# Editing a nanobody against a DUF6318 family protein

Target, a DUF6318 family protein: MAPSDMSRIASGNGSTSTSKGTKSSAVSTSLSAPADRFAIPEAAKAHTHEGAKAFVKFYWQTLNALDRAPQEGVLPRFGASDCESCRLQEKAGKKLVAEGARIESKNARYSNFQVRKDSTPDSVIVTFVQEDDGSTRIEANGARKVLPPVNLAVAARADWNGAEWKLGASGADERP

Starting nanobody binder, numbered sequentially: EVQLVESGGGLVQAGGSLRLSCVASGITISGKSMAWYRQPPGNERDWVATIFGSSTLYADSVKGRFTVSRDNAKNTLYLQMNSLEPEDTATYYCWDGFLMIWGQGTLVTVSS

Predicted starting complex, target first:
């Protein structure tokens, strides 16, 4: 039960600024390996509305990181098994990997996180605004294509499985 | 007050074609993430196709046979279904991704 968010394919949606915490600490040791470079932040682990908002923000920050450095198998860790939007986002990421392409966004921002009133404790619908100042698709051969700015209203459903949040559905509308 | 209303279902023989419509009221569908799902009798709802802007994506089982499209002037989402097979028998639902709402569904029956 999940519509796809296909903006990564056509308009560069999912193109955001990098997740700053993990990439700035590039030093690793054998004790941290195979440490999860895409670890769910502590704030996103709480079974609360604030935890759900933090999880959704983490999910979109992960999408941005995967646009910039495409890698298969990361995104499915955070989606419910029946999340079709998650599967379609992973499919788009696999295409980037296969083509040796990536997407670099400018000034990506996520704002106005709200919990929609029809949420339940185990199924929280989070809405937010996703913006950037455009992005660049970079091909394997180095060719560059400029993509238009993103200005989206996003809805994402976070589902609690008894232990953690998983993304269950998402969709987006263009904002004027 | 927002409604999605599907139509165009019916009985069709295998190999035939149907076009489903989803008329939206209370919202303008231009630029929205919208999808078609189907629920075979006695089974769970399965994703069929999605449209966002001019981009489309399809389930593997329908790729090459089904086409999703949108007519902004009529505020209508379409699903063109060709080369229909008995396993395409289902109630077909229109879905708005941002609002997370369903239409009432339209039944498609494909006879062998």
């Amino acid at each position: 039960m999940a519509p796809s968010d296909m903006s990564r394919i056509a308009s560069g949606n999912g193109s955001t600024s990098t997740s700053k915490g993990t990439k700035s600490s590039a030093v690793s040791t054998s004790l941290s390996a195979p440490a999860d470079r895409f670890a769910i932040p502590e704030a996103a682990k709480a079974h609360t509305h604030e935890g759900a908002k933090a999880f959704v923000k983490f999910y979109w920050q992960t999408l941005n990181a995967l646009d910039r450095a495409p890698q298969e198998g990361v995104l499915p860790r955070f989606g419910a098994s029946d999340c079709e939007s998650c599967r379609l986002q992973e499919k788009a990421g696999k295409k980037l990997v296969a083509e040796g392409a990536r997407i670099e966004s400018k000034n990506a921002r996520y704002s106005n996180f709200q919990v929609r009133k029809d949420s339940t404790p185990d199924s929280v619908i989070v809405t937010f605004v996703q913006e950037d100042d455009g992005s660049t698709r970079i091909e394997a051969n180095g060719a560059r294509k400029v993509l238009p700015p993103v200005n989206l209203a996003v809805a994402a459903r976070a589902d609690w499985n008894g232990a953690e949040w998983k993304l269950g559905a998402s969709g987006a509308d263009e904002r004027p | 007050e927002v409604q999605l209303v599907e139509s165009g279902g019916g009985l069709v023989q295998a190999g035939g074609s149907l076009r489903l419509s989803c008329v939206a009221s209370g919202i303008t569908i231009s630029g929205k993430s919208m999808a078609w799902y189907r629920q075979p009798p006695g089974n769970e709802r399965d994703w069929v196709a999605t449209i966002f802007g001019s981009s489309t994506l399809y389930a593997d089982s329908v790729k090459g046979r089904f086409t999703v499209s949108r007519d902004n002037a009529k505020n209508t989402l379409y699903l063109q279904m060709n080369s229909l097979e008995p396993e395409d028998t289902a109630t077909y639902y229109c879905w708005d991704g941002f609002l997370m709402i369903w239409g009432q569904g339209t039944l498609v029956t494909v006879s062998s």

All structures and binding effects here are computed predictions, plausible but unmeasured.

## Leucine in place of Ala35

The binder's framework residue Ala35 has no steady target contact. Does a leucine mutant bind worse than the starting design, our first baseline?

Prediction: Yes, it is worse. Leucine makes no steady contact either, and the pose shifts. The contacts do not explain the loss.

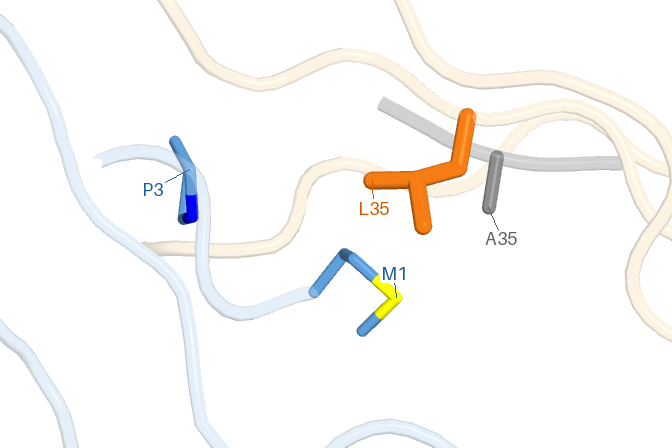
Leucine (orange) in place of Ala35 (gray), with target Met1 and Pro3 (blue). Dashes in these pictures mark polar contacts in a single prediction; the text goes by what most predictions agree on, which may be fewer bonds.

## Isoleucine in place of Gly97

Gly97, in the binder's CDR3 loop, grazes target Ala155, Ser170 and Gly171. Does isoleucine loosen the binder's hold?

Prediction: Yes, greatly. No reliable pose emerges, perhaps because a branched side chain cannot fit so near the target's strands.

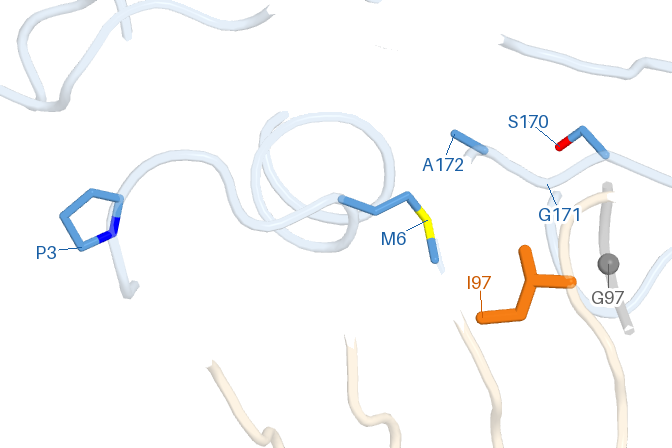
Isoleucine in place of Gly97, with target Ser170, Gly171 and Ala172.

## Aspartate in place of Phe98

CDR3's Phe98 rests against target Thr127, Ala153, Val154, Ala155 and Asp173, and its backbone hydrogen-bonds to Arg116. Would aspartate make a stronger or weaker binder?

Prediction: Far weaker. The binder finds no convincing placement. A small acid probably suits neither this largely nonpolar patch nor the negative Asp173.

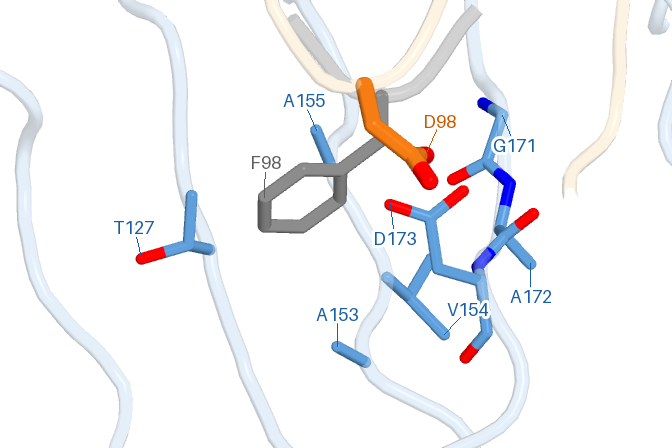
Aspartate in place of Phe98, overlaid on the earlier pose, with target Ala153, Val154 and Asp173.

## Valine in place of both Phe52 and Met100

CDR2's Phe52 touches target Met6, Leu152 and Glu174. CDR3's Met100 lies against target Ile125, Ala155, Ala156, Arg157, Ala169 and Ser170. How would two valines change the interaction?

Prediction: They would weaken it severely. No dependable pose remains. Valine may be too short for either patch, though the two effects cannot be separated.

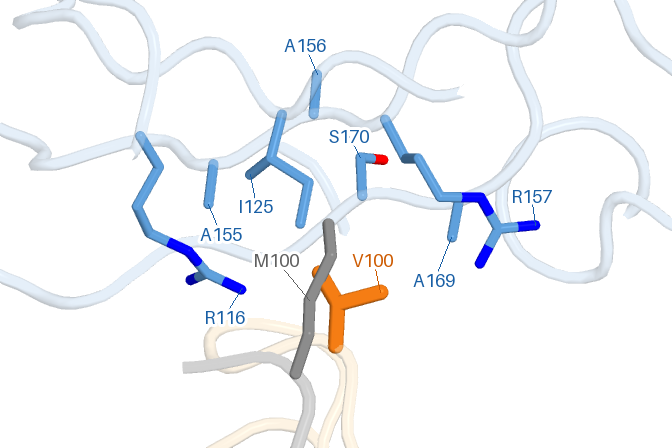
Valine in place of Met100, with target Ile125, Arg157 and Ala169.

## Tryptophan in place of Ser55, tyrosine in place of Phe98

CDR2's Ser55 brushes target Met6, while binder Phe98 covers the patch around target Val154. How does this pair of edits look for binding?

Prediction: Promising, as binding improves, and this mutant becomes the baseline. In a shifted pose, Trp55 meets target Ser7 and Tyr98 keeps phenylalanine's contacts. Extra packing may help, but neither edit is tested alone.

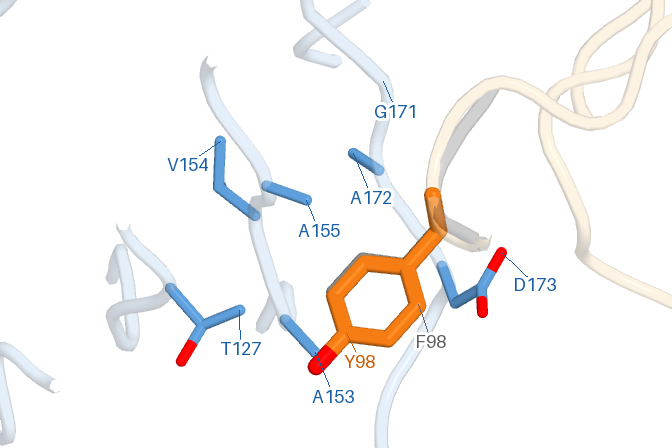
Tyrosine in place of Phe98, with target Thr127, Val154 and Asp173.

## Tyrosine in place of Phe52

Binder Phe52 now contacts target Pro3, Leu152, Asp173 and Glu174. Where does a tyrosine mutant rank?

Prediction: Below the baseline. The pose moves, bringing Tyr52 against target Ile9 and Glu174, and Trp55 against target Met1. Binder Gly31 and Ser33 lose their backbone hydrogen bonds to the target, and binder Asp60 loses its salt bridge to target Lys91. Accommodating the hydroxyl may pull the binder out of register.

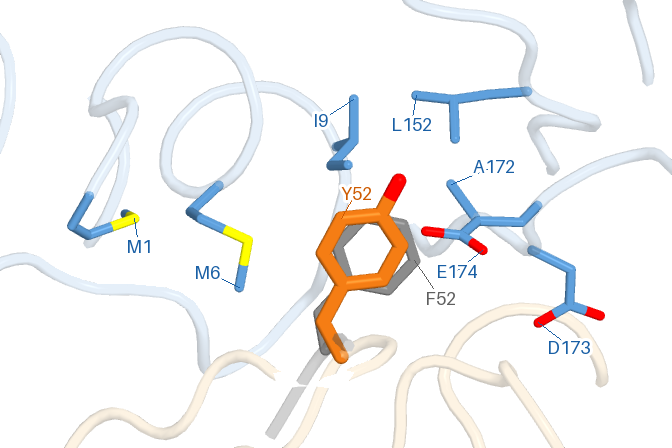
Tyrosine in place of Phe52, with target Ile9, Leu152 and Glu174.

## Proline in place of Ser33, arginine in place of Met100

CDR1's Ser33 pairs backbone to backbone with target Ala172, and binder Met100 covers the patch around target Ile125 and Arg157. Is this double mutant worse at binding?

Prediction: Yes, much worse. Its pose is uncertain. Proline lacks a backbone hydrogen-bond donor, and arginine may repel Arg157, so either could be responsible.

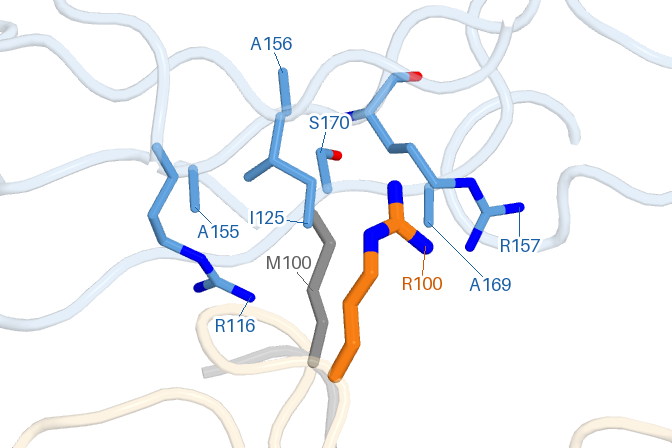
Arginine in place of Met100, overlaid on the earlier pose, with target Ile125 and Arg157.

## Histidine in place of Tyr98

Binder Tyr98 spans target Thr127, Ala153 to Ala155, and Asp173. Does histidine reduce the hold?

Prediction: Yes, the hold is reduced. The pose shifts, and histidine gains a hydrogen bond to Asp173 but leaves Thr127. The bond apparently cannot compensate for a smaller, more polar ring.

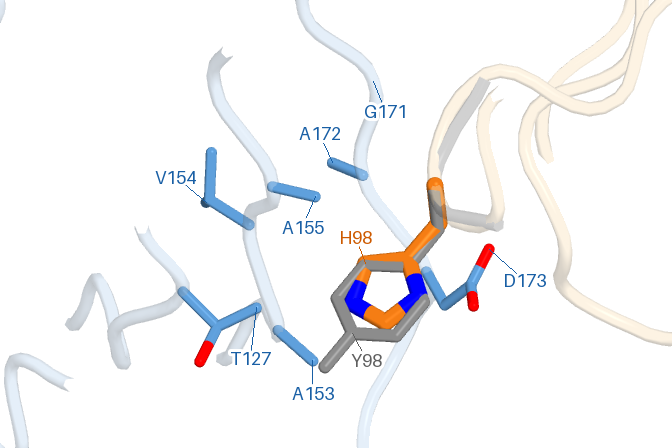
Histidine in place of Tyr98, with target Thr127 and Asp173.

## Valine in place of Thr56

CDR2's Thr56 makes no lasting target contact. Would valine give a stronger or weaker binder?

Prediction: Neither, as binding is comparable, and the baseline stays. Valine also makes no lasting contact, which probably explains the tolerance.

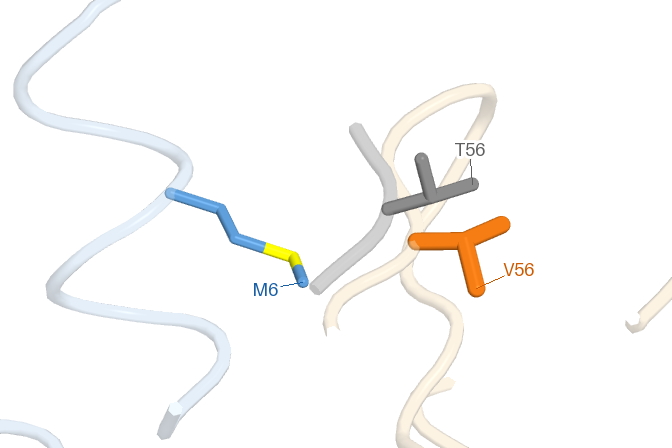
Valine in place of Thr56, with target Met6.

## Glutamine in place of Tyr98

Binder Tyr98 lays its ring over the target's Val154 patch and bonds through its backbone to target Arg116. How would glutamine change the interaction?

Prediction: It would weaken it sharply. In an altered pose, glutamine touches target Ala155 and Gly171 to Asp173. The Arg116 bond disappears, as does binder Gly31's bond to target Glu174, suggesting that the ring helps position the whole binder.

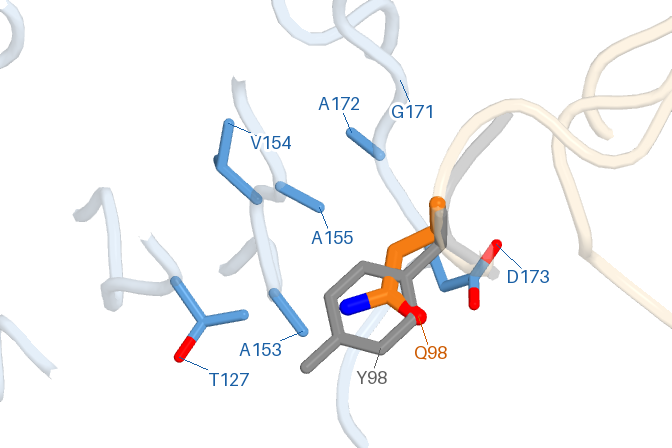
Glutamine in place of Tyr98, with target Ala155, Gly171 and Asp173.

## Tyrosine in place of Trp55, serine in place of Tyr98

Binder Trp55 leans on target Ser7, and Tyr98 on the target's Val154 patch. How do these smaller side chains look for binding?

Prediction: Very poor, with a large loss. The pose changes and Tyr55 meets target Ala2. Ser98 hydrogen-bonds to target Asp173 and keeps the backbone bond to Arg116. Losing the ring's packing is a likely cause, although Tyr55 may contribute.

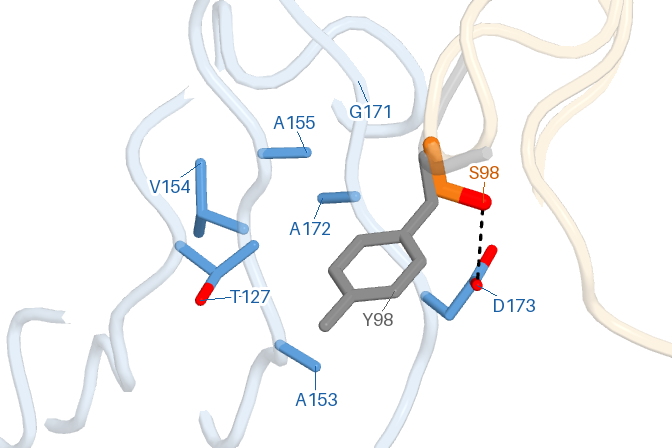
Serine in place of Tyr98, with target Val154 and Asp173.

## Aspartate in place of Leu57

CDR2's Leu57 only skims target Ile9. How should an aspartate mutant rank?

Prediction: Above the baseline, which it replaces. Asp57 contacts target Leu88 and takes over the salt bridge to target Lys91 from binder Asp60, while binder Phe52 gains contact with target Ala172. An acid here may be better placed to meet the lysine.

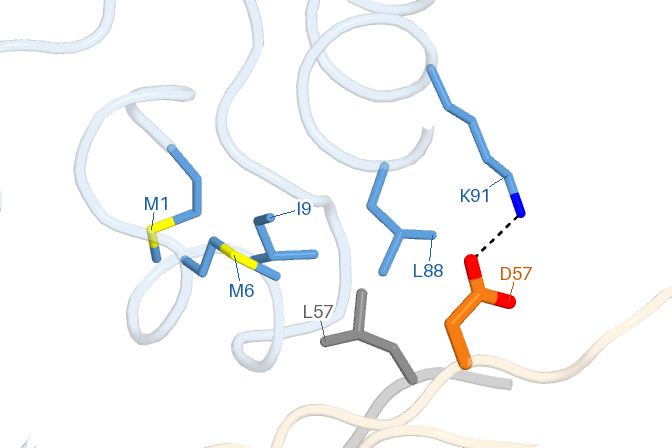
Aspartate in place of Leu57, with target Ile9, Leu88 and Lys91.

## Histidine in place of Lys32

CDR1's Lys32 lies against target Asp173 and forms a salt bridge with it. Is the histidine mutant worse at binding?

Prediction: No, it is better, and becomes the baseline. Histidine keeps the packing without the salt bridge. Binder Asp96 no longer sits close to Asp173, and binder Met100 regains target Ser170. Reduced repulsion between the acids may outweigh the lost bridge.

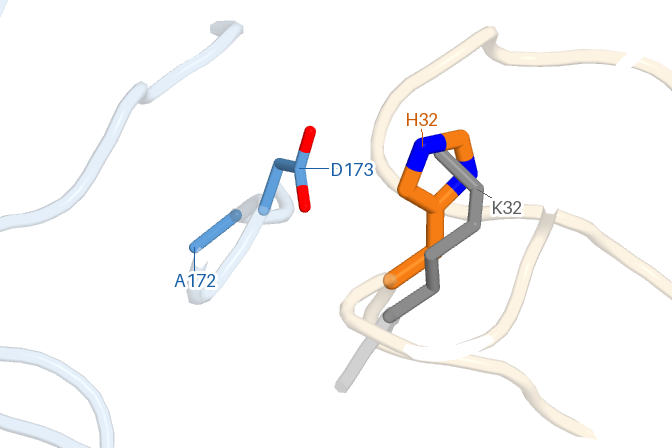
Histidine in place of Lys32, with target Ala172 and Asp173.

## Proline in place of Phe52, arginine in place of Leu99

Binder Phe52 now touches target Ala10, Leu152, Ala172 and Glu174, while the backbone of CDR3's Leu99 bonds to target Arg116. Do these edits loosen the hold?

Prediction: Yes, it loosens. Pro52 contacts only target Gly12, and Arg99 keeps the bond but brings like charge near Arg116. Target Gly171 gains contact with binder Ser33 but loses its backbone bond to binder Gly97. Lost packing and repulsion may both matter.

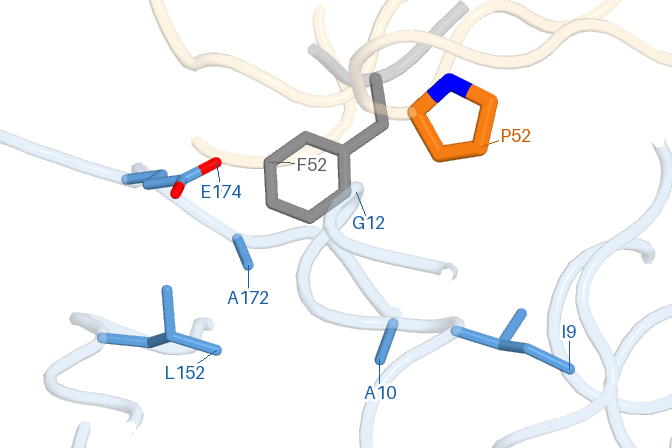
Proline in place of Phe52, with target Ala10, Gly12 and Leu152.

## Glutamine in place of Thr50, arginine in place of Tyr98

CDR2's Thr50 lightly touches target Leu88, and binder Tyr98 covers target Ala153 to Ala155, Ala172 and Asp173. Is this mutant stronger or weaker?

Prediction: Weaker. Gln50 settles against Leu88. Arg98 retains most of the packing and bonds to Ala153's backbone, but approaches the target's positive Arg116, and binder Gly97 loses its backbone bond. Repulsion is a plausible cause, though neither edit is isolated.

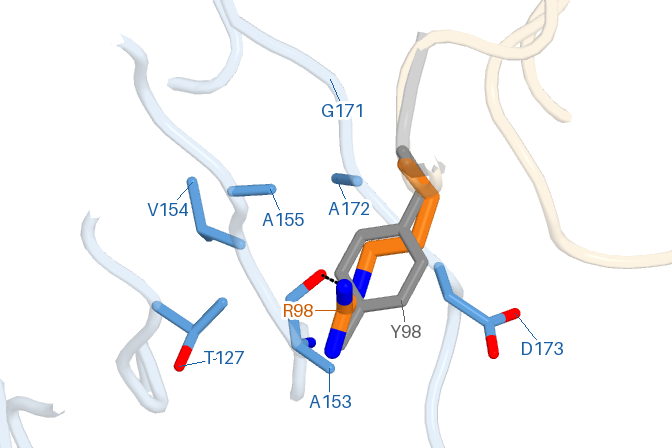
Arginine in place of Tyr98, with target Ala153, Ala155 and Asp173.

## Leucine in place of Gly31

CDR1's Gly31 shares a backbone hydrogen bond with target Glu174. How would leucine change the interaction?

Prediction: It would weaken it. Leucine keeps the bond and adds packing against Glu174, so the contacts leave the loss unexplained. Glycine's backbone flexibility may matter.

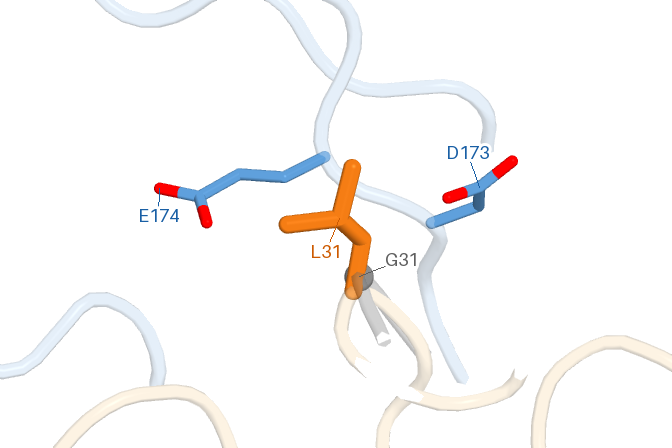
Leucine in place of Gly31, with target Asp173 and Glu174.

## Serine in place of Trp55, leucine in place of Asp57

Binder Trp55 now rests on target Ala10, and Asp57 pairs with target Lys91. How does restoring both starting residues look for binding?

Prediction: Unremarkable, with binding about unchanged, so the baseline stays. Ser55 just grazes target Ser7, and Leu57 has no steady contact. The lost interactions appear dispensable in this background, at least when removed together.

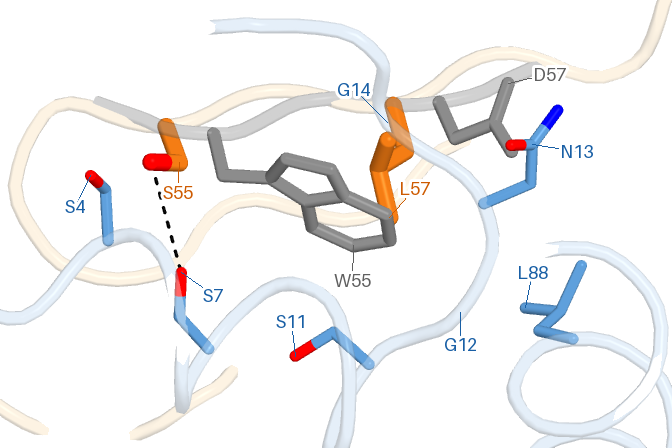
Serine in place of Trp55 and leucine in place of Asp57, with target Ser7 and Leu88.

## What this target wants from a binder

The best design carries His32, Trp55, Asp57 and Tyr98. It has a confidently modelled interface and is predicted to bind far better than the start.

Final sequence: EVQLVESGGGLVQAGGSLRLSCVASGITISGHSMAWYRQPPGNERDWVATIFGSWTDYADSVKGRFTVSRDNAKNTLYLQMNSLEPEDTATYYCWDGYLMIWGQGTLVTVSS

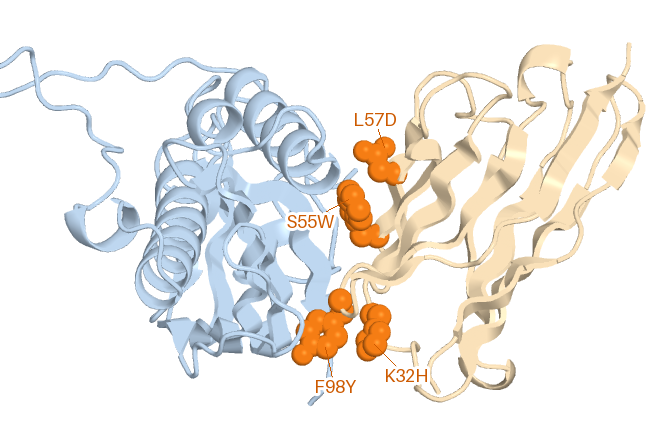
The final complex, with the target pale blue, the binder pale orange and the changed side chains as orange spheres.

The predictions favor a CDR3 that covers the target's strands, with tyrosine or phenylalanine at binder position 98 over target Ala153 to Ala155, and glycine at 97 bonding to the target's backbone. Methionine at 100 and phenylalanine at 52 supply broad packing, although Met100 is never edited alone.

In CDR1, they favor Gly31 and Ser33 pairing with the backbone of target Glu174 and Ala172, and histidine over lysine at 32. Binder Trp55 and Asp57 add contacts but appear jointly replaceable.

The modelled results argue against small or charged residues at 98, bulky replacements at 31, 35 and 97, tyrosine at 52 and, more tentatively, positive charge near target Arg116 or Arg157.